# Minibinder edits against a Eucalyptus grandis phosphotransfer protein

The binder covers a mostly helical surface of the histidine-containing phosphotransfer protein from Eucalyptus grandis, where leucines and aromatic rings lie among acidic and polar side chains. It is a 72-residue minibinder that meets this surface chiefly through its helices 1, 3 and 4. All structures and outcomes here are computed predictions, with no measured affinities behind them.

Target sequence: MDADLVQMQKKLADYQNALFKEGILDSQYLELHELQDESNPEFVVEVVYLFLADSEKLLDDLSGDLIGAPRIKNACIEFQKFCQEKNIRGCLRYLQQMKQEFDLVKSKLKALFALEQNVVAAGGLIPKMQPIDLID

Starting binder: SFFALFFAFAESDEDDSDEAIEELYSLLKSGRISYGSVYFVLFFFGSRLSRRRRRALLEMIKEKYDEERRRR

Folding the sequences together gives this model.
């Protein structure tokens, strides 16, 4: 049991480090995690799952708004003034990239939380995150 | 609305974000968005924000989370 727990913790720590090296996570995730304490042990997980659910809805709504909703075109009059110098097609490509990045991050975070659950189920502590690769 | 804020963050320079952040806080306090939507802004646009502004958004999240947890 203890040897299996140490292996789970190493796997989790390796995955954490990989996510920082890949740019999936950065110092903002560490800052979010710093707000979690013993009285709120599920803070990060609850924030992230609400973020994932809300983000899917927001990105879908934005895509619908830009593509075919005349009512929302009128609501975006200020945006059109603001963006006319920039490129509406560019904004749509940016939104497409954001949806792709979001889908990737969602997959990675679900995997991270599954590894955390394995450690917790075995009675262990989640390793401290040490993103040394971000510092150099 | 949140959509207007989204496009403001997408088009703004780092230092022009204060008005969008204040509107985001107003929407959060009125209940029109959740703290998950505040983290959406951090996730997609946080690298454009100063450390002080990022911390302000994180404190909004914690404040709202604590408020909602008291109801449970």
């Amino acid at each position: 049991m203890d040897a299996d727990l140490v292996q789970m913790q190493k796997k989790l720590a390796d995955y954490q480090n990989a996510l920082f090296k890949e740019g999936i996570l950065d110092s903002q995730y560490l800052e979010l995690h710093e707000l979690q304490d013993e009285s709120n042990p599920e803070f990060v997980v609850e924030v992230v799952y609400l973020f994932l659910a809300d983000s899917e809805k927001l990105l879908d709504d934005l895509s619908g708004d830009l593509i075919g909703a005349p009512r929302i075109k009128n609501a975006c009059i200020e945006f059109q003034k603001f963006c006319q110098e920039k490129n509406i097609r560019g904004c749509l490509r940016y939104l497409q990239q954001m949806k792709q990045e979001f889908d990737l991050v969602k997959s990675k975070l679900k995997a991270l939380f599954a590894l955390e659950q394995n450690v917790v189920a075995a009675g262990g502590l989640i390793p401290k995150m040490q993103p040394i690769d971000l510092i150099d | 609305s949140f959509f207007a804020l989204f496009f403001a963050f997408a088009e703004s320079d780092e230092d022009d974000s204060d008005e969008a952040i204040e509107e985001l806080y107003s929407l959060l306090k009125s209940g029109r968005i959740s703290y998950g939507s505040v983290y959406f802004v951090l996730f997609f646009f946080g690298s454009r924000l100063s450390r002080r502004r990022r911390r302000a958004l994180l404190e909004m999240i914690k404040e709202k989370y604590d408020e909602e947890r008291r109801r449970r």

Each mutant is made from, and compared with, the best design so far, called the incumbent. Edits are always to the binder.

## 1. Phe3Met and Ala10Lys

Both edits fall in helix 1, where Phe3 rests against target Leu58, Asp61, Leu62 and Asp65, and Ala10 only grazes target Tyr94. Predicted affinity class for the pair: improved. This mutant becomes the incumbent.

Met3 lies against target Leu62, Asp65 and Leu66, while Lys10 and binder Phe6 both pack on Tyr94. Better coverage of that ring may help, but neither edit can be credited alone.

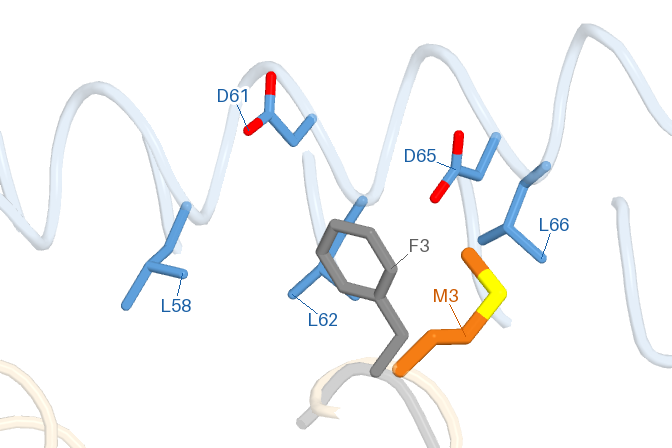
Phe3Met beside target Leu58, Asp61, Leu62, Asp65 and Leu66, with the old side chain gray, the new one orange and target residues blue. Throughout, dashed lines are the polar contacts of just the one model drawn; the description keeps to bonds found in a majority of the models.

## 2. Leu58Phe

Binder Leu58, in helix 4, contacts target Glu31 and Leu32. With Leu58Phe, predicted binding holds about steady, and the incumbent stays.

The ring adds target Gln28 and Leu35, while binder Arg54 loses its packing on Gln28. There seems to be room for a larger hydrophobe, but little to gain.

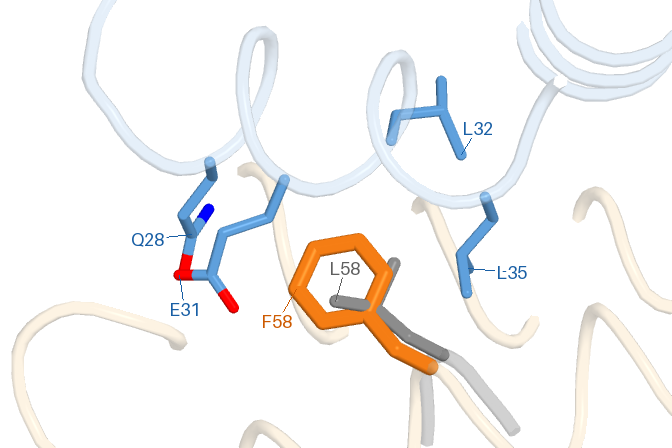
Leu58Phe with target Gln28, Glu31, Leu32 and Leu35.

## 3. Tyr39Arg

Tyr39, in helix 3, sits against target Leu32, Val47 and Phe51. The Tyr39Arg variant shows sharply reduced predicted binding.

No reliable bound arrangement emerges. Replacing a ring with a charged group is probably costly in such nonpolar surroundings.

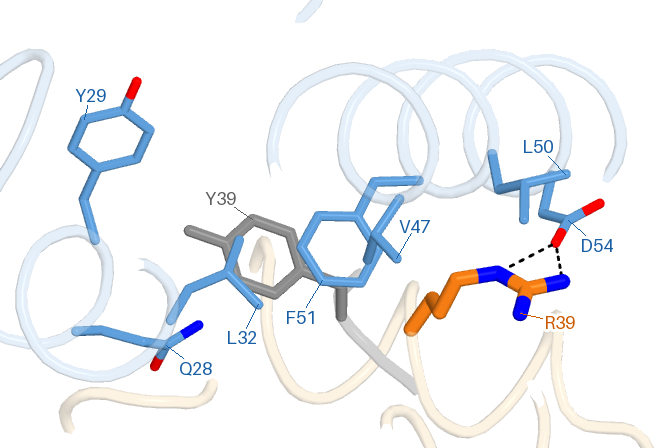
Tyr39Arg with target residues including Leu32, Val47 and Phe51.

## 4. Leu42Phe and Phe43Leu

In helix 3, Leu42 makes a backbone hydrogen bond to target Gln28, and Phe43 contacts target Phe51 and Val105. Predicted affinity class for this swap: severely compromised.

The binder cannot be placed with confidence. Composition is unchanged, so the placement of ring and branched chain evidently matters, though either edit could be responsible.

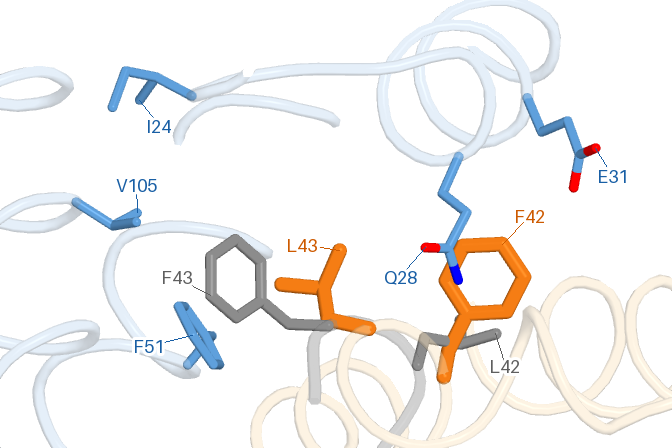
Leu42Phe and Phe43Leu with target residues including Gln28, Phe51 and Val105.

## 5. Phe7Leu

Phe7, in helix 1, leans on target Leu66 and Cys91 in the incumbent. With Phe7Leu, predicted binding deteriorates.

Leu7 only brushes Cys91. Leucine is still hydrophobic, but probably lacks the ring's reach and breadth.

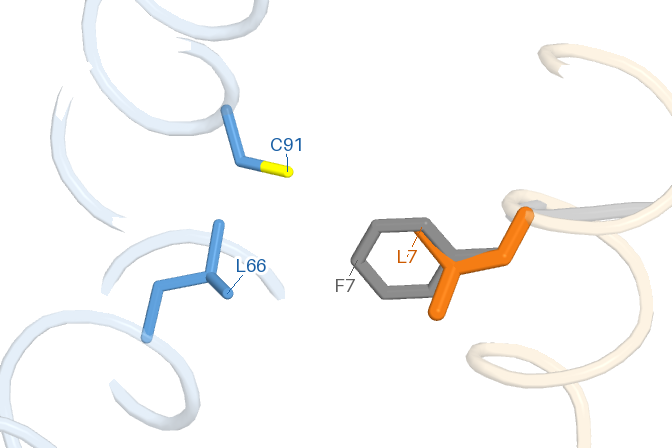
Phe7Leu with target Leu66 and Cys91.

## 6. Phe6Val and Arg54Leu

Phe6, in helix 1, touches target Leu62, Tyr94, Leu95 and Met98, and Arg54, in helix 4, lies along target Gln28. This variant shows reduced predicted binding.

Val6 hardly reaches Met98, whereas Leu54 keeps the Gln28 contact. Binder Phe7 gains target Phe79 and Tyr94, and binder Leu42 loses its hydrogen bond. Lost bulk at position 6 is a plausible cause, but the edits are not separated.

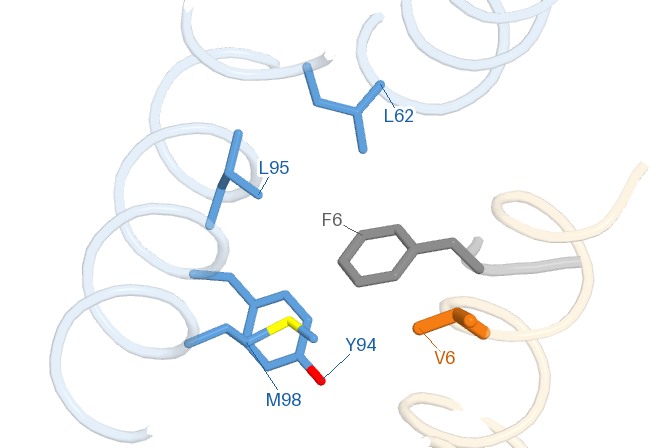
Phe6Val with target Leu62, Tyr94, Leu95 and Met98.

## 7. Lys10Leu

Lys10, in helix 1, packs against target Tyr94. Predicted affinity class for Lys10Leu: compromised.

Leu10 finds no lasting partner. Lysine's long, flexible chain can probably lie along the ring in a way that neither leucine nor the original alanine can.

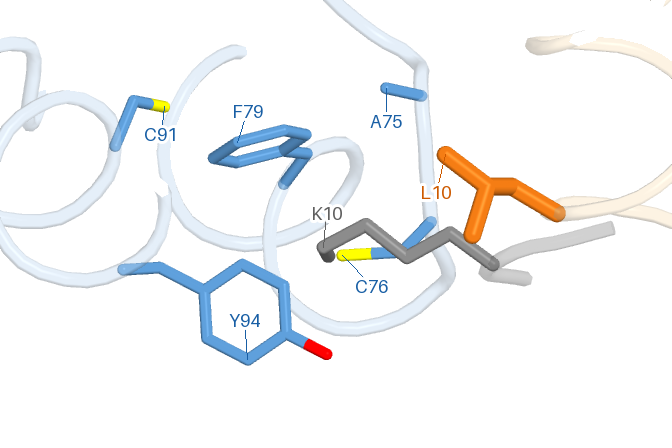
Lys10Leu with target Tyr94 and nearby residues including Phe79 and Cys91.

## 8. Leu42Thr

This edit replaces the helix 3 leucine that forms a backbone hydrogen bond with target Gln28. With Leu42Thr, predicted binding falls below the incumbent's.

Thr42 only skims Gln28. Elsewhere, binder Lys62 gains a salt bridge to target Asp37 and binder Arg69 a hydrogen bond to target Asn40. Threonine is shorter and less suited to helices, which may loosen the local fit by more than these bonds repay.

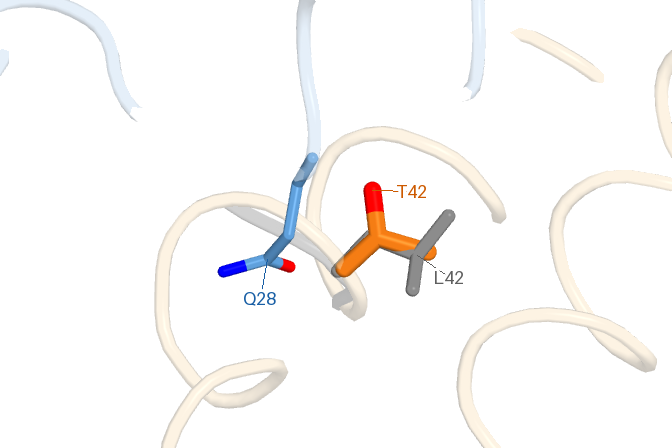
Leu42Thr with target Gln28.

## 9. Met3Trp

Met3, in helix 1, contacts target Leu62, Asp65 and Leu66. The Met3Trp variant shows improved predicted binding and becomes the incumbent.

Trp3 settles on target Leu58 and Leu62. Binder Phe7 gains target Phe79 and binder Phe43 gains target Glu101 and Phe102, although binder Phe6 gives up Leu62, Tyr94 and Leu95. The broad indole likely covers the leucines better and reseats the neighbouring rings.

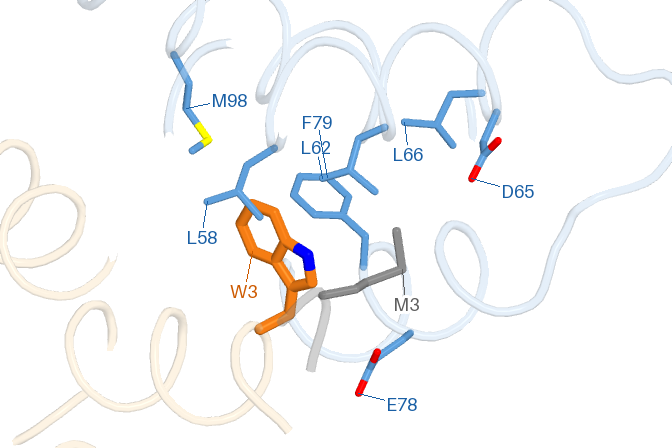
Met3Trp with target residues including Leu58, Leu62, Asp65 and Leu66.

## 10. Trp3Met and Tyr35Leu

Trp3 rests on target Leu58 and Leu62, and Tyr35, in helix 3, on target Val47 and Leu50. Predicted affinity class for the pair: compromised.

Met3 touches target Leu62 and Cys76, while Leu35 keeps the tyrosine's partners. Binder Phe43 loses Glu101 and Phe102 again. Undoing the previous gain could explain the drop, so the effect of Tyr35Leu remains unclear.

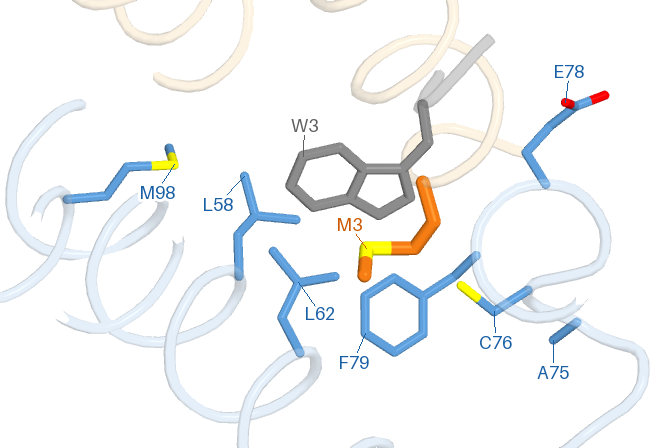
Trp3Met with target residues including Leu58, Leu62 and Cys76.

## 11. Phe7Lys and Arg69Glu

Phe7 now contacts target Phe79 and Phe82. Arg69, in helix 4, hydrogen-bonds to target Asn40 and the backbone of target Ser39. With both edits, predicted binding deteriorates steeply.

Lys7 holds no stable contact, and Glu69 sits near the equally negative target Glu46. Lost aromatic packing and charge repulsion may both contribute, in unknown shares.

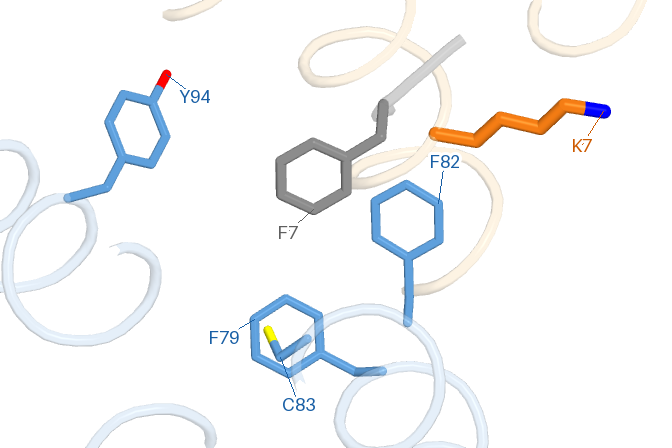
Phe7Lys with target Phe79, Phe82, Cys83 and Tyr94.

## 12. Gly46Tyr

Gly46, in helix 3, makes only glancing contact with target Gln28. The Gly46Tyr variant shows greatly reduced predicted binding.

Tyr46 packs against and hydrogen-bonds with target Ser27, Gln28 and Glu31. However, binder Leu42 loses its hydrogen bond to Gln28 and binder Arg54 its salt bridge to Glu31. The ring may crowd this edge, making its contacts at the expense of existing ones.

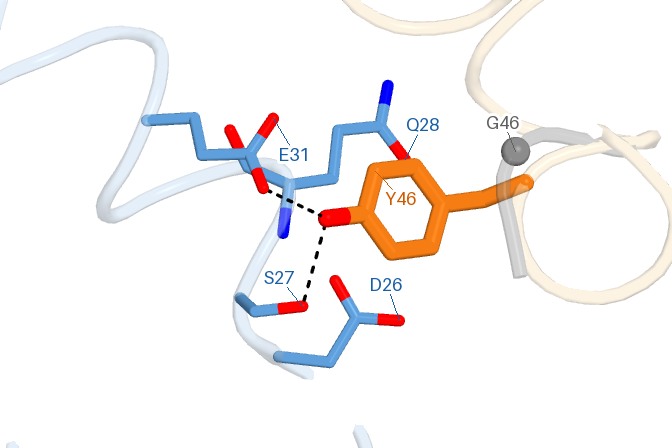
Gly46Tyr with target Asp26, Ser27, Gln28 and Glu31.

## 13. Gly36Leu

Gly36, in helix 3, lightly touches target Leu50, Phe51 and Asp54. Predicted affinity class for Gly36Leu: severely compromised.

The prediction yields no trustworthy complex. Glycine probably lets the helix approach the target closely, leaving no room for leucine.

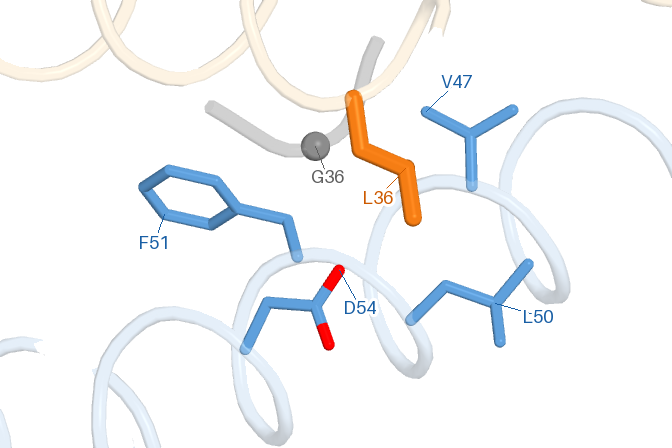
Gly36Leu with target Val47, Leu50, Phe51 and Asp54.

## 14. Ser37Lys and Tyr39Thr

In helix 3, Ser37 just reaches target Asp54 and Leu58, while Tyr39 spans target Leu32, Val47 and Phe51. With these edits, predicted binding drops far below the incumbent's.

Lys37 packs on Leu58 without forming a salt bridge to Asp54, and Thr39 retains only Phe51. Losing the tyrosine is the likelier cause, given Tyr39Arg, though the lysine may share the blame.

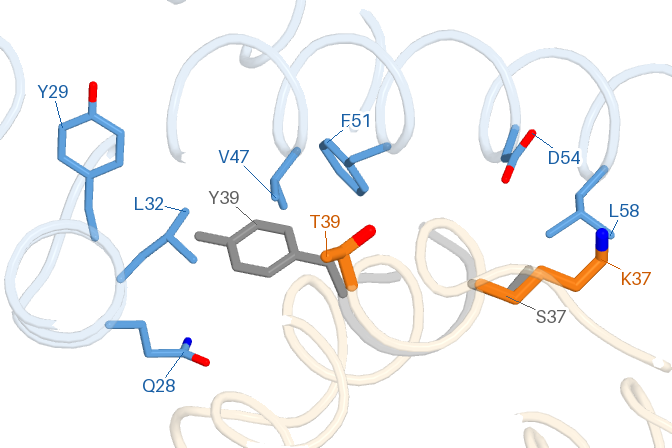
Ser37Lys and Tyr39Thr with target residues including Leu32, Val47, Phe51, Asp54 and Leu58.

## 15. Leu58Tyr

Binder Leu58 lies against target Glu31 and Leu32. The Leu58Tyr variant shows reduced predicted binding.

Tyr58 touches the same residues as the earlier phenylalanine and adds a hydrogen bond to the backbone of target Gln28. Binder Leu42 loses its hold on Gln28, and binder Arg55 its salt bridge to target Glu34. Since phenylalanine is tolerated, the hydroxyl is the likely disturbance.

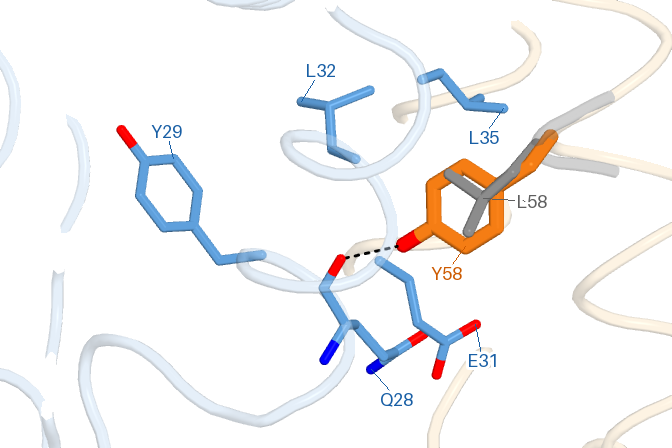
Leu58Tyr with target Gln28, Tyr29, Glu31, Leu32 and Leu35.

## 16. Ser37Met

Ser37, in helix 3, has only slight contact with target Asp54 and Leu58. Predicted affinity class for Ser37Met: improved. This mutant takes over as the incumbent.

Met37 packs against both residues, and binder Trp3 gains target Glu78. A flexible, uncharged chain probably fills space that serine leaves open.

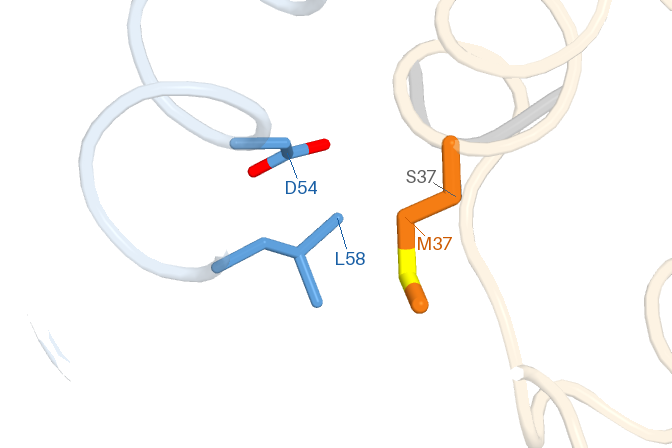
Ser37Met with target Asp54 and Leu58.

## 17. Phe6Met and Met37Phe

Phe6 now rests on target Met98, and Met37 on target Asp54 and Leu58. With this pair, predicted binding deteriorates sharply.

Met6 shifts to target Tyr94, and Phe37 keeps only Leu58. Binder Trp3, Ala4 and Phe7 lose target Glu78, Phe82 and Tyr94 respectively. Helix 1 may be unseated by losing its ring at position 6, by a rigid ring at 37, or by both.

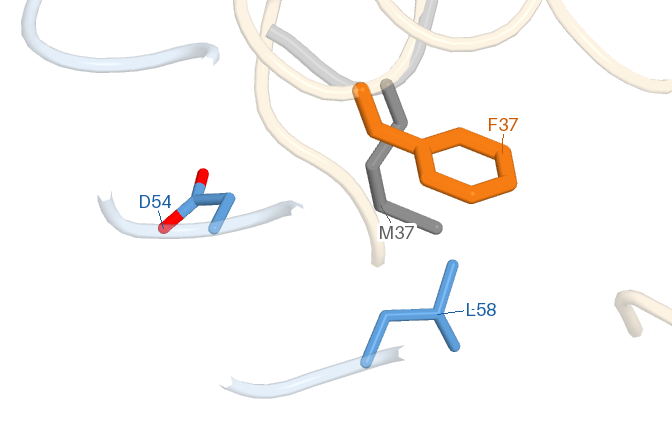
Met37Phe with target Asp54 and Leu58.

## The resulting design

The best design overall is mutant 16, which differs from the start by Phe3Trp, Ala10Lys and Ser37Met. Its predicted binding is far better than the starting binder's, and its interface is modelled with confidence.

Final binder: SFWALFFAFKESDEDDSDEAIEELYSLLKSGRISYGMVYFVLFFFGSRLSRRRRRALLEMIKEKYDEERRRR

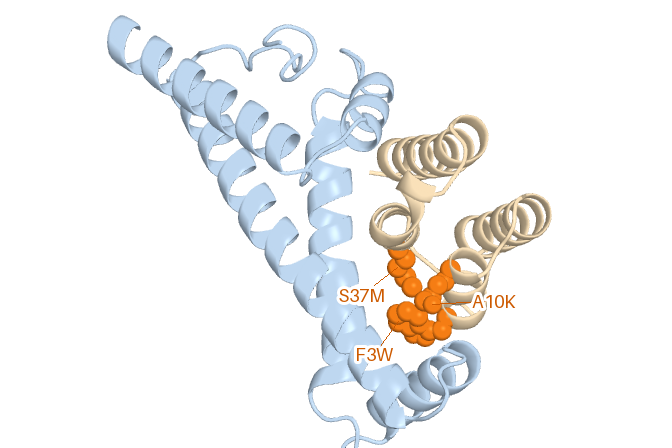
The whole final complex, with the target pale blue, the binder pale orange and side chains that differ from the start as orange spheres.

## What this target wants from a binder

The predictions favor large hydrophobic side chains on binder helix 1: tryptophan at 3, reaching target Leu58, Leu62, Phe79 and Met98, and phenylalanine at 7, against target Phe79, Phe82 and Tyr94. Lysine at 10 suits target Tyr94 better than leucine does. Phenylalanine at 6 looks worth keeping, though it is only changed alongside other edits.

On helix 3, they favor tyrosine at 39 against target Leu32, Val47 and Phe51, methionine at 37, leucine at 42 and glycine at 36 and 46. Binder Phe40 and Phe43 also cover target Phe51, but neither is tested alone. On helix 4, position 58 accepts leucine or phenylalanine, and binder Arg54, Arg55 and Arg72 pair with target Glu31, Glu34 and Glu46 in the model.

The predictions argue against shrinking or charging the rings at 7 and 39, putting bulky residues in place of either glycine, or using tyrosine at 58. More tentatively, they disfavor an acid near target Glu46. Extra contacts are no guarantee of stronger predicted binding, especially where they displace existing ones around target Gln28.